Antibody substitutions at a helical site on CutA

The target is CutA, a divalent-cation tolerance protein from Hyphomonadaceae. Its site consists of two helical stretches and the adjoining loops, and the binder is an antibody Fv with a heavy and a light chain.

Target sequence: MTELLLIRVNCPTQELAYRLAEATVDGRLAACANIEGPIRTIYRWEGKLARDEEYVLWLKATEELWPDLETLIIALHPADTPAILAFPIANAPEKFAKWVKGEVSVS

Starting design: VH: EVQLVQSGAEVKKPGASVKVSCKASGYTFTSYKIHWVRQAPGQGLEWIGGINPGYGHTFYRRKFQGRVTMTADTSTSTVYMELSSLRSEDTAVYYCARANPYLGYAFDYWGQGTLVTVSS VL: DVQVTQSPSSLSASVGDRVTITCRSSQSVTGEYGASTLSWYLHKPGKAPQLLIYEISKRFSGVPDRFSGSGSGTDFTLTISSLQPEDFATYYCQQLYVYTYTFGQGTKVEIK

Predicted complex (target, then binder):
Amino acid sequence: MTELLLIRVNCPTQELAYRLAEATVDGRLAACANIEGPIRTIYRWEGKLARDEEYVLWLKATEELWPDLETLIIALHPADTPAILAFPIANAPEKFAKWVKGEVSVS
Amino acid sequence: EVQLVQSGAEVKKPGASVKVSCKASGYTFTSYKIHWVRQAPGQGLEWIGGINPGYGHTFYRRKFQGRVTMTADTSTSTVYMELSSLRSEDTAVYYCARANPYLGYAFDYWGQGTLVTVSS
Amino acid sequence: DVQVTQSPSSLSASVGDRVTITCRSSQSVTGEYGASTLSWYLHKPGKAPQLLIYEISKRFSGVPDRFSGSGSGTDFTLTISSLQPEDFATYYCQQLYVYTYTFGQGTKVEIK
């Protein structure tokens, strides 16, 4: 267990993905952010099949800072129920894990 | 027309709690965060916290953590702020305000304010 | 915690005067995509605050062009180019950093 998280956020726009990336990294809640997209999104909404184009934000962070990350993302995300998933990182090279932990602030 | 309408003035004794309501209309309630700001007599504006009304997720200024609770009722488009363990320094006008994500999360519409007086 | 200080605390001015209010923050407003930002509000007694300027320099809908905002980093300015009778009020800057908001202590603009 590395105590590290890989966090995935679906963003309706590229601007939101970049804004969240800057906010999380500048705020020292994440060590780095990667942005992918556009992606195609397919889901069911109000009983019908919906299709959208979205962007994906990936964050490298720690379990300790998850509450602050969740709060920031929900505060800035326009969706009423944003898609945010945190994945525990089972293994990482020791130097990389230390770098991630060193780039984020405690509390 | 966007409107935020707050409940009426309250007089409370120290140690009590107060719950102020903010009813929203004229927009999609769950698409905008609602924040609370207060102004004590002779003082400036002070941000208390906010809520995502759809998710119910709250974020409070540290100084109010443990004393404030915000909730939302989507069926009535109403947000509530409850402040407990009241002290005389909690006497203030309390405002709700809507944060607009397209305006850098600035507060574009405000409620009319609710005076809460805490006196022995 | 972010500290936001306005200057001056109060001022007296006449209709037609150019008024400048400054706002200084302990936390720099940085980022190409607005990782944090700064806004200005007007507040008159007995009324709710009103948004004037958002994202440092953008006027809110219906705000006259005599109001302008500028600045970067830690130092920001609200300018009223020609003060009108309806402009006598208290002005607040507000910084958003991460997910928390901090208001300056306010600047009261009074009629001379």
């Amino acid at each position: 267990m590395t105590e590290l998280l890989l966090i995935r956020v679906n963003c309706p726009t590229q601007e939101l993905a970049y804004r969240l990336a800057e906010a999380t990294v500048d705020g020292r809640l994440a060590a780095c952010a990667n942005i992918e997209g556009p992606i195609r999104t397919i889901y069911r909404w109000e009983g019908k099949l919906a299709r959208d184009e979205e962007y994906v934000l990936w964050l490298k962070a720690t379990e300790e800072l998850w509450p602050d990350l969740e709060t920031l993302i929900i505060a800035l995300h326009p969706a009423d129920t944003p898609a945010i998933l945190a994945f525990p990182i089972a293994n990482a090279p020791e130097k990389f894990a230390k770098w991630v932990k060193g780039e984020v602030s405690v509390s | 027309e966007v409107q935020l309408v707050q409940s009426g003035a309250e007089v409370k004794k120290p140690g009590a709690s107060v719950k102020v309501s903010c009813k929203a209309s004229g927009y999609t309630f769950t698409s905008y965060k609602i924040h609370w700001v207060r102004q004590a007599p002779g003082q400036g504006l002070e941000w208390i916290g906010g809520i995502n009304p759809g998710y119910g997720h709250t974020f409070y200024r540290r100084k109010f953590q443990g004393r404030v609770t915000m909730t939302a009722d989507t069926s009535t488009s109403t947000v509530y702020m409850e402040l407990s363990s009241l002290r005389s320094e909690d006497t203030a006008v309390y405002y709700c305000a809507r944060a607009n994500p397209y305006l850098g999360y600035a507060f574009d519409y405000w409620g009319q304010g609710t005076l809460v007086t805490v006196s022995s | 915690d972010v500290q936001v200080t306005q200057s001056p605390s109060s001022l007296s001015a006449s209709v037609g005067d150019r008024v400048t209010i400054t706002c200084r923050s302990s936390q720099s407003v940085t980022g190409e995509y607005g990782a944090s930002t700064l806004s200005w509000y007007l507040h008159k007694p007995g009324k709710a605050p009103q948004l004037l300027i958002y994202e440092i320099s953008k006027r809110f809908s219906g705000v006259p062009d005599r109001f302008s905002g500028s600045g970067s980093g830690t130092d920001f300015t609200l300018t009223i180019s020609s003060l009108q009778p309806e402009d006598f009020a208290t002005y607040y800057c507000q910084q958003l950093y991460v997910y928390t908001y901090t208001f300056g202590q306010g600047t009261k603009v009074e009629i001379k």

One helical stretch of the site runs from Glu15 to Asp26 and includes Arg19 and Glu22. The other, from Glu70 to Leu76, is largely nonpolar and leads into a loop from His77 to Pro82. Binder residues are always marked heavy or light, and unmarked residues belong to the target. Numbering is sequential along each chain.

All structures and binding effects here are computed rather than measured. Each variant is compared with the reference, the best design so far, beginning with the starting design.

Q: Does heavy Tyr55Leu/Pro101Tyr favour or disfavour binding?

A: It is predicted to favour binding and becomes the reference. Heavy Pro101 only grazes Arg19, whereas the tyrosine rests against Pro78, a good partner for an aromatic ring. Heavy Leu55 keeps Ile74 and Thr81 but gives up Pro82. Among other shifts, light Tyr97 gains a hydrogen bond to Asp26. The new ring contact may help, but neither substitution is tested alone.

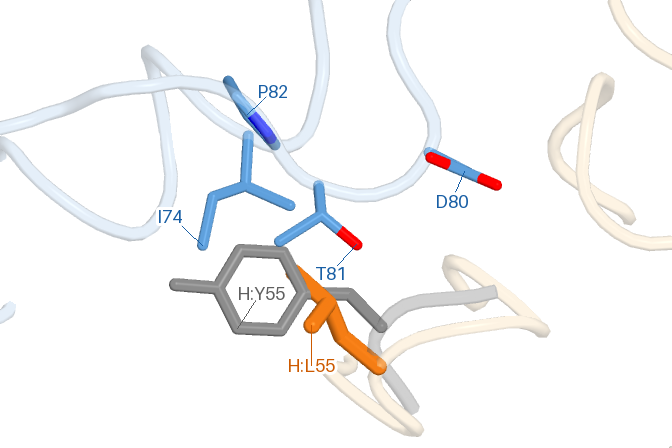
Heavy Tyr55Leu, with the old side chain gray, the new one orange, and target Ile74, Asp80, Thr81 and Pro82 blue. Each close-up shows one of several predicted models, with close polar atoms joined by dashes; the text goes by what most predictions agree on, which may be fewer bonds.

Q: Where does light Tyr99Pro land relative to the reference?

A: Far below it, by prediction. The tyrosine covers Thr71, Leu72 and Ala75, while proline hardly reaches Ala75. Gains at light Val98 and heavy Thr30 do not compensate, which suggests that this helical face needs a substantial side chain over it.

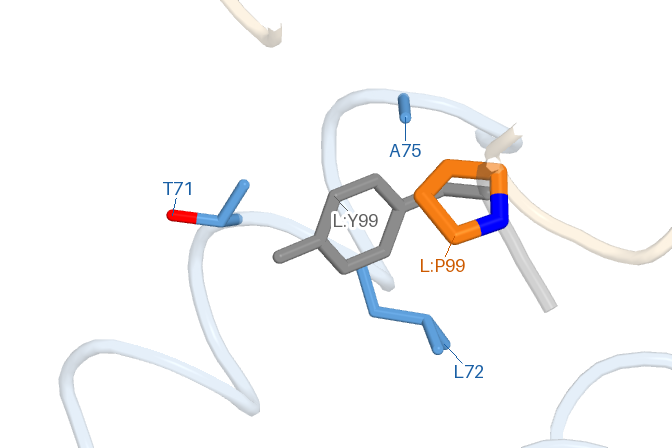
Light Tyr99Pro with target Thr71, Leu72 and Ala75.

Q: Rate heavy Tyr105Val: helps, hurts, or neutral?

A: It hurts predicted binding. The tyrosine lies against Arg19 and Leu76 and hydrogen-bonds to the Leu76 backbone. Valine only skims these residues and Ala75, probably because it is too short, and it has no hydroxyl to offer.

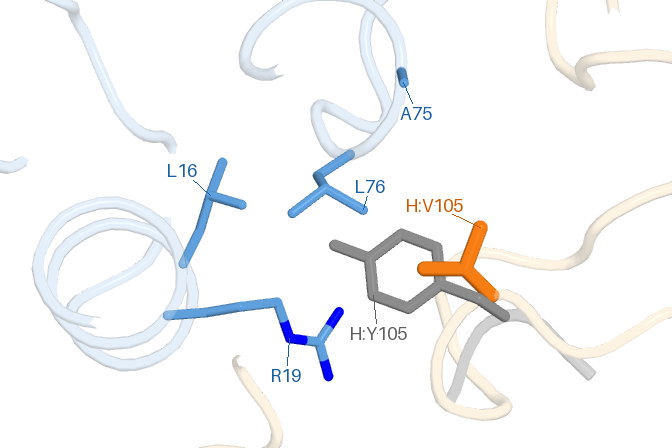
Heavy Tyr105Val with target Leu16, Arg19, Ala75 and Leu76.

Q: Does light Thr30Lys leave binding intact?

A: Yes, predicted binding is essentially untouched, and the reference stays. Both side chains merely brush Glu22. Lysine forms no salt bridge with it, so an opposite charge in the vicinity seems insufficient.

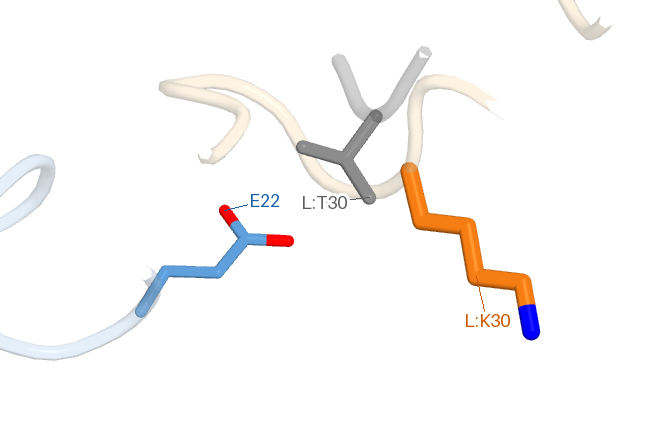
Light Thr30Lys with target Glu22.

Q: What is the impact of light Tyr97Pro/Tyr99Phe on binding strength?

A: Computed binding strength decreases. Light position 97 trades its hydrogen bond to Asp26 for contact with Leu76, and light Phe99 has no lasting hold on the helix that the tyrosine covers. Light Gly34 also loses a backbone hydrogen bond to Glu22. Proline may reshape the loop, though the two effects cannot be separated.

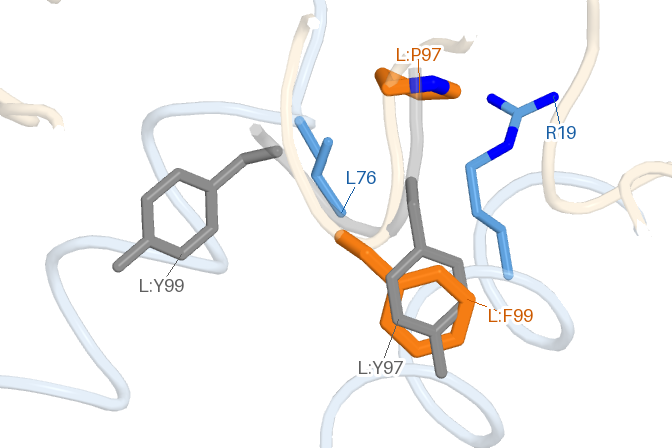
Light Tyr97Pro/Tyr99Phe with target Arg19 and Leu76, the old binder overlaid on the new pose.

Q: Comment on whether heavy Thr30Ile with light Tyr33Ile favours binding.

A: The prediction is about level, so neither is kept. Heavy Ile30 settles against Asp80. Light position 33 moves from Glu15 and Tyr18 to Glu22 and Ala23, gaining a backbone hydrogen bond to Glu22. Light Gly34 and light Ala35 lose contacts with that same pair, so gains and losses may cancel.

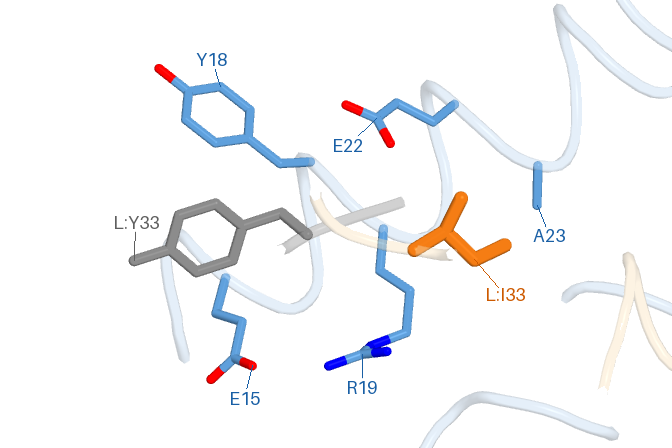
Light Tyr33Ile with target Glu15, Tyr18, Arg19, Glu22 and Ala23.

Q: Where does heavy Tyr105Asp stand against the reference?

A: It is predicted to fall far below. Aspartate might seem a natural partner for Arg19, but the complex cannot be modelled reliably, so its contacts are unknown. Replacing a large ring with a short, charged group beside nonpolar Leu76 is a plausible cause.

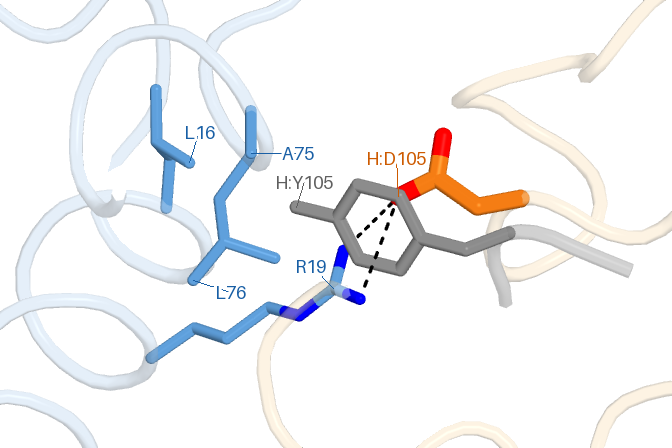
Heavy Tyr105Asp with target Leu16, Arg19, Ala75 and Leu76.

Q: Does light Ala35Leu/Leu96Tyr help, hurt, or make no difference?

A: It is predicted to hurt. Light Leu35 adds Arg19 and Glu22 to its contact with Ala23, and light Tyr96 meets Leu76. However, heavy Tyr105 exchanges its packing against Arg19 for a hydrogen bond, and light Gly34 loses its bond to Glu22. The added bulk may disturb neighbours that already fit.

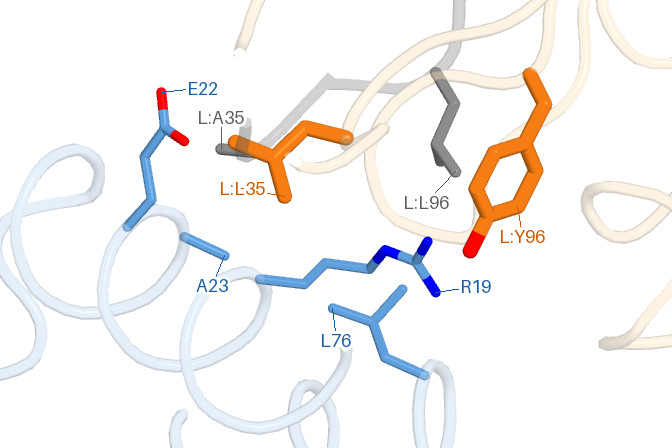
Light Ala35Leu/Leu96Tyr with target Arg19, Glu22, Ala23 and Leu76.

Q: Does heavy Tyr105Phe with light Tyr97Trp leave binding intact?

A: No, it severely impairs predicted binding, and no dependable bound arrangement emerges. Both substitutions remove a hydroxyl from a hydrogen-bonding tyrosine: in the reference, heavy Tyr105 bonds to the Leu76 backbone and light Tyr97 to Asp26. Either loss, or the bulk of tryptophan, could be responsible.

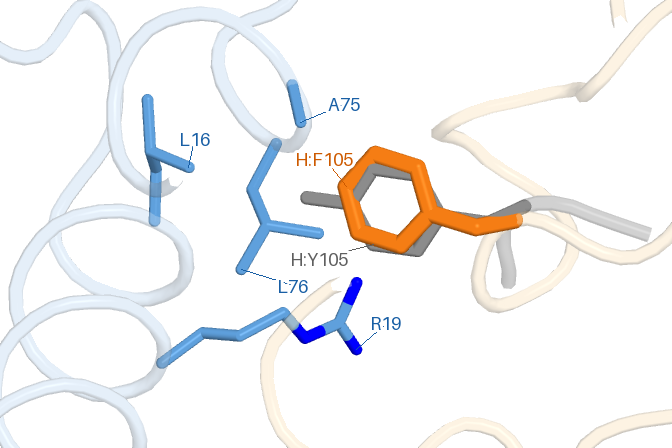
Heavy Tyr105Phe with target Leu16, Arg19, Ala75 and Leu76.

Q: Identify the impact of heavy Asn52Ile on binding strength.

A: Predicted strength drops sharply. Asparagine sits against Ile74 and hydrogen-bonds to the Asp80 backbone. The variant's placement is too uncertain to interpret, but a branched, nonpolar side chain cannot supply that bond and may leave a backbone group without a partner.

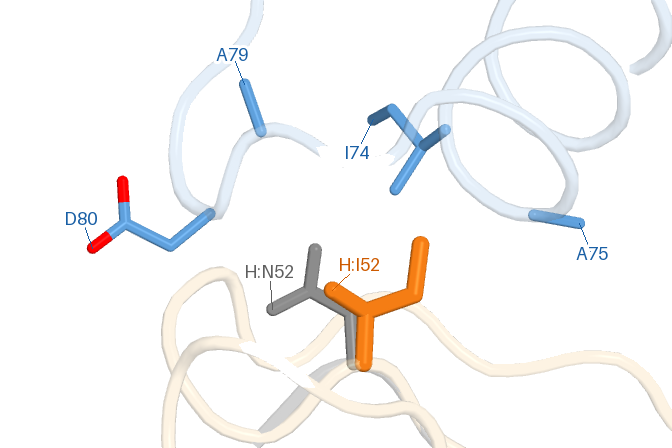
Heavy Asn52Ile overlaid on the earlier design's pose, with target Ile74, Ala75, Ala79 and Asp80.

Q: Does heavy Tyr101Phe with light Val98Ile favour or disfavour binding?

A: It is predicted to do neither, and the reference stands. Heavy Phe101 keeps Pro78 and adds Leu16, while light Ile98 stays against Leu72. Both conservative substitutions appear to preserve the existing nonpolar fit.

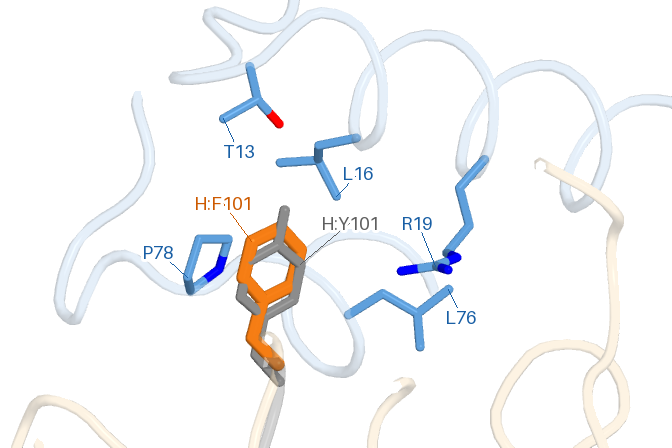
Heavy Tyr101Phe with target Thr13, Leu16, Arg19, Leu76 and Pro78.

Q: Where does heavy Thr58Pro land relative to the reference?

A: Above it in the prediction, so it is carried forward. Old and new residues alike make only faint contact with Thr71, which does not explain the gain. Elsewhere, heavy His57 gains a hydrogen bond to Thr71, light Val98 reaches Ala23, and light Tyr99 reaches Leu76. Proline may act indirectly by stiffening its loop.

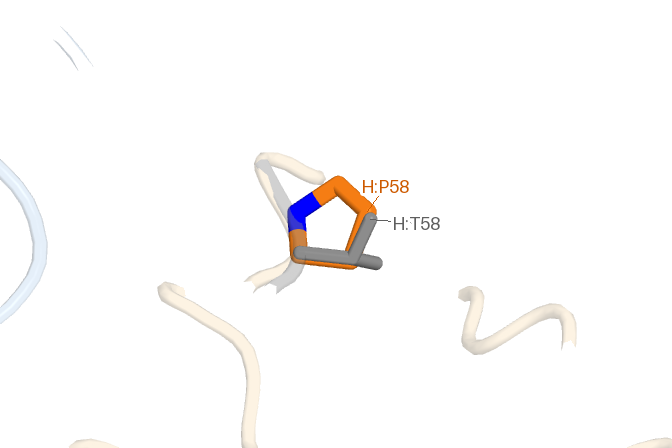
Heavy Thr58Pro, with no target residue near enough to be drawn.

Q: Rate heavy Leu55Thr with light Thr30Ser: helps, hurts, or neutral?

A: It hurts modelled binding. Heavy Thr55 makes a backbone-to-backbone hydrogen bond with Asp80 but loses the leucine's contacts with Ile74 and Thr81. Light Ser30 loses only a marginal touch on Glu22. Reduced nonpolar cover over Ile74 seems the likelier cause, although it is not isolated.

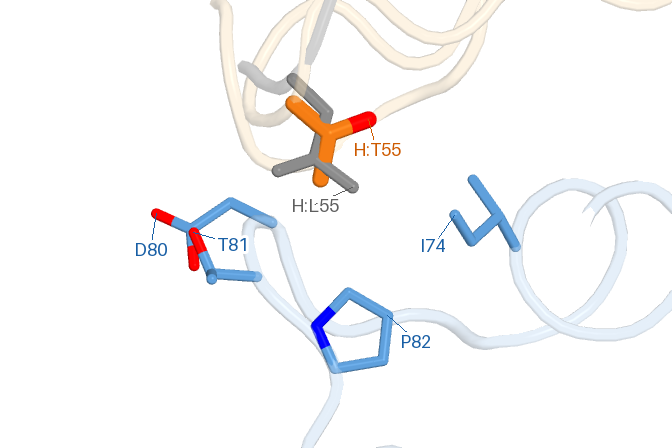
Heavy Leu55Thr with target Ile74, Asp80, Thr81 and Pro82.

Q: Does light Ser36Ala/Tyr99Ile leave binding intact?

A: Yes, and predicted binding improves, making this the reference. Light Ile99 gives up Thr71 but retains Leu72, Ala75 and Leu76, an aliphatic patch that plausibly suits it. Light position 36 has no persistent target contact before or after, and a few other light-chain contacts disappear. The contacts do not fully explain the gain or assign it to either substitution.

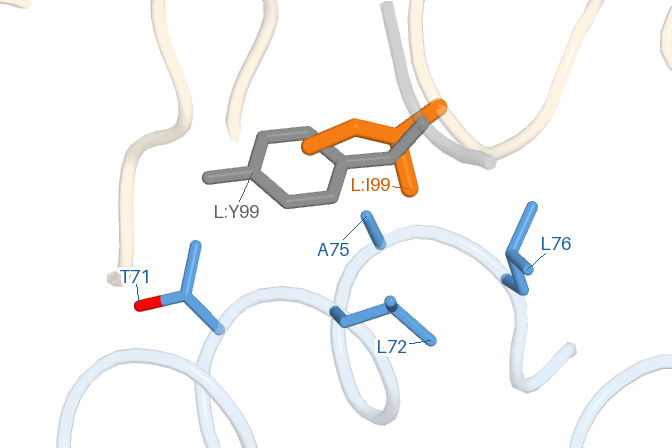
Light Tyr99Ile with target Thr71, Leu72, Ala75 and Leu76.

Q: How does heavy Asn52His affect binding strength?

A: Computed strength is about the same, and asparagine stays. Histidine preserves the Ile74 contact and the bond to the Asp80 backbone, while also leaning on Asp80 and bonding to the Ala79 backbone. Set beside the isoleucine result, this suggests that hydrogen bonding matters here but extra bonds add little.

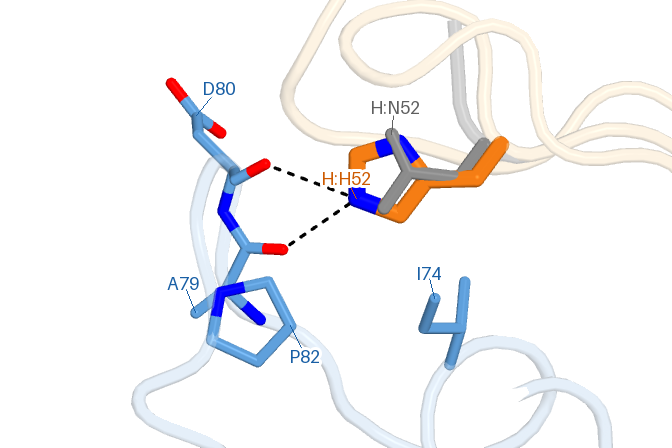
Heavy Asn52His with target Ile74, Ala79, Asp80 and Pro82.

Q: Comment on whether heavy His57Tyr with light Ile99Leu favours binding.

A: It is predicted to disfavour binding. Heavy Tyr57 keeps the histidine's contacts with Glu70, Thr71 and Ile74 and adds a hydrogen bond to Glu70. Light Leu99, however, loses Leu76 and only grazes Thr71, Leu72 and Ala75. Its different branching may fit the helix less well.

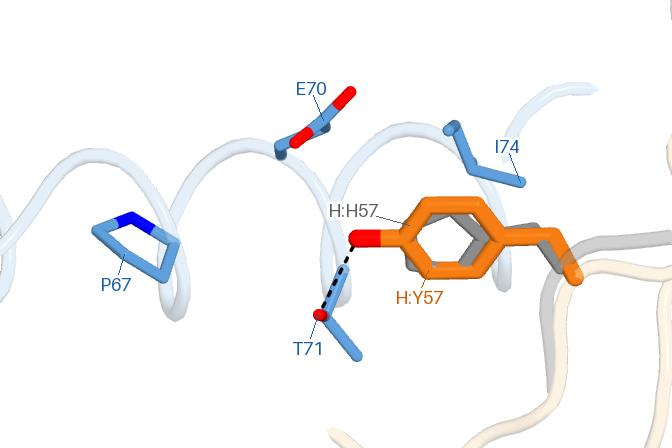
Heavy His57Tyr with target Pro67, Glu70, Thr71 and Ile74.

Q: Where does heavy Tyr105Lys with light Gly34Asp land relative to the reference?

A: Below it, as modelled. Heavy Lys105 still meets Leu76 but loses the backbone hydrogen bond and brings positive charge near Arg19. Light Asp34, where glycine makes only slight contacts, gains a backbone hydrogen bond to Arg19 but puts negative charge near Glu22. Heavy Tyr101 also loses a bond to Thr13. Repulsion at either substituted position may contribute.

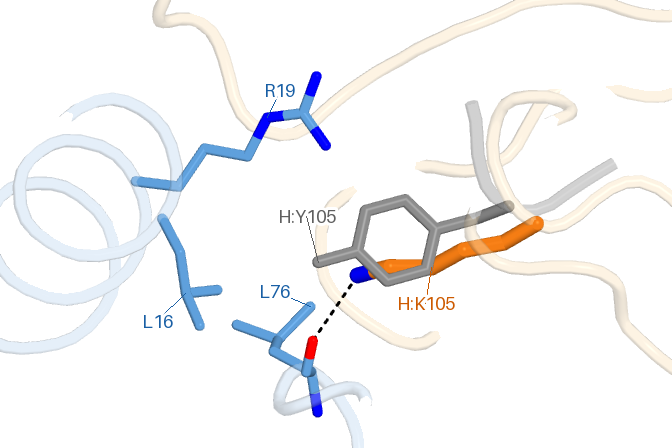
Heavy Tyr105Lys with target Leu16, Arg19 and Leu76.

Q: Rate heavy His57Lys with light Ile99Leu: helps, hurts, or neutral?

A: It is expected to hurt. Heavy Lys57 forms a salt bridge with Glu70 but loses the hydrogen bond to Thr71, and light Leu99 retains only Ala75. Both variants carrying this leucine lose packing and fare worse, which points to it, though it is never tested alone.

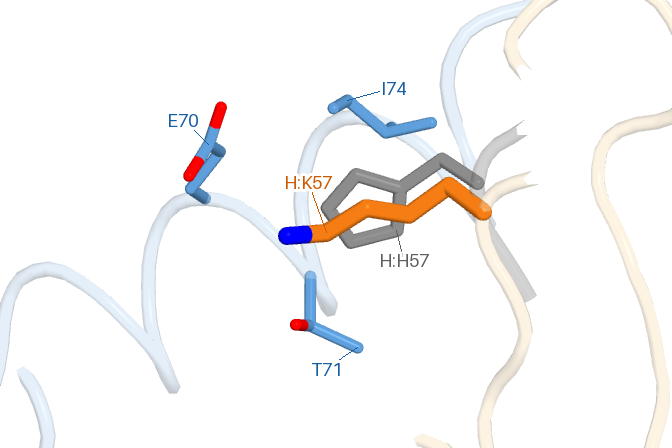
Heavy His57Lys with target Glu70, Thr71 and Ile74.

The best design overall carries heavy Tyr55Leu/Thr58Pro/Pro101Tyr and light Ser36Ala/Tyr99Ile. It is predicted to bind far better than the starting design, and its interface is modelled with confidence.

Final design: VH: EVQLVQSGAEVKKPGASVKVSCKASGYTFTSYKIHWVRQAPGQGLEWIGGINPGLGHPFYRRKFQGRVTMTADTSTSTVYMELSSLRSEDTAVYYCARANYYLGYAFDYWGQGTLVTVSS VL: DVQVTQSPSSLSASVGDRVTITCRSSQSVTGEYGAATLSWYLHKPGKAPQLLIYEISKRFSGVPDRFSGSGSGTDFTLTISSLQPEDFATYYCQQLYVITYTFGQGTKVEIK

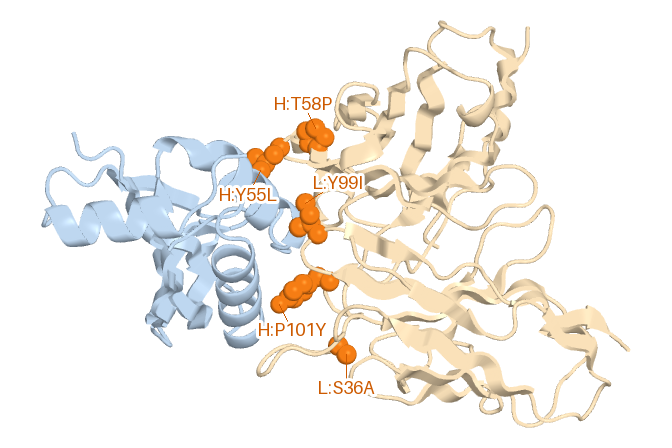
The whole final complex, with the target pale blue, the binder pale orange, and side chains that differ from the start as orange spheres.

The predictions favour a binder that covers the nonpolar helix and hydrogen-bonds to the backbone at its end and in the following loop. Heavy Tyr105 does both at Leu76, and every variant replacing it fares worse. Heavy position 52 appears to need a hydrogen-bonding side chain, asparagine or histidine, for the Asp80 backbone. Heavy Lys33 bonds to the Ile74 and His77 backbone, though it is never varied.

Around these, the favoured combination has leucine at heavy 55 against Ile74, an aromatic ring at heavy 101 against Pro78, and heavy His57 bonded to Thr71 with heavy Pro58 beside it. Valine or isoleucine at light 98 meets Leu72, and light Ile99, accompanied by light Ala36, covers Leu72, Ala75 and Leu76. The predictions argue against proline at light 99 and isoleucine at heavy 52. Less directly, they also discourage leucine at light 99, added bulk at light 35 and 96 together, and like charges beside Arg19 or Glu22.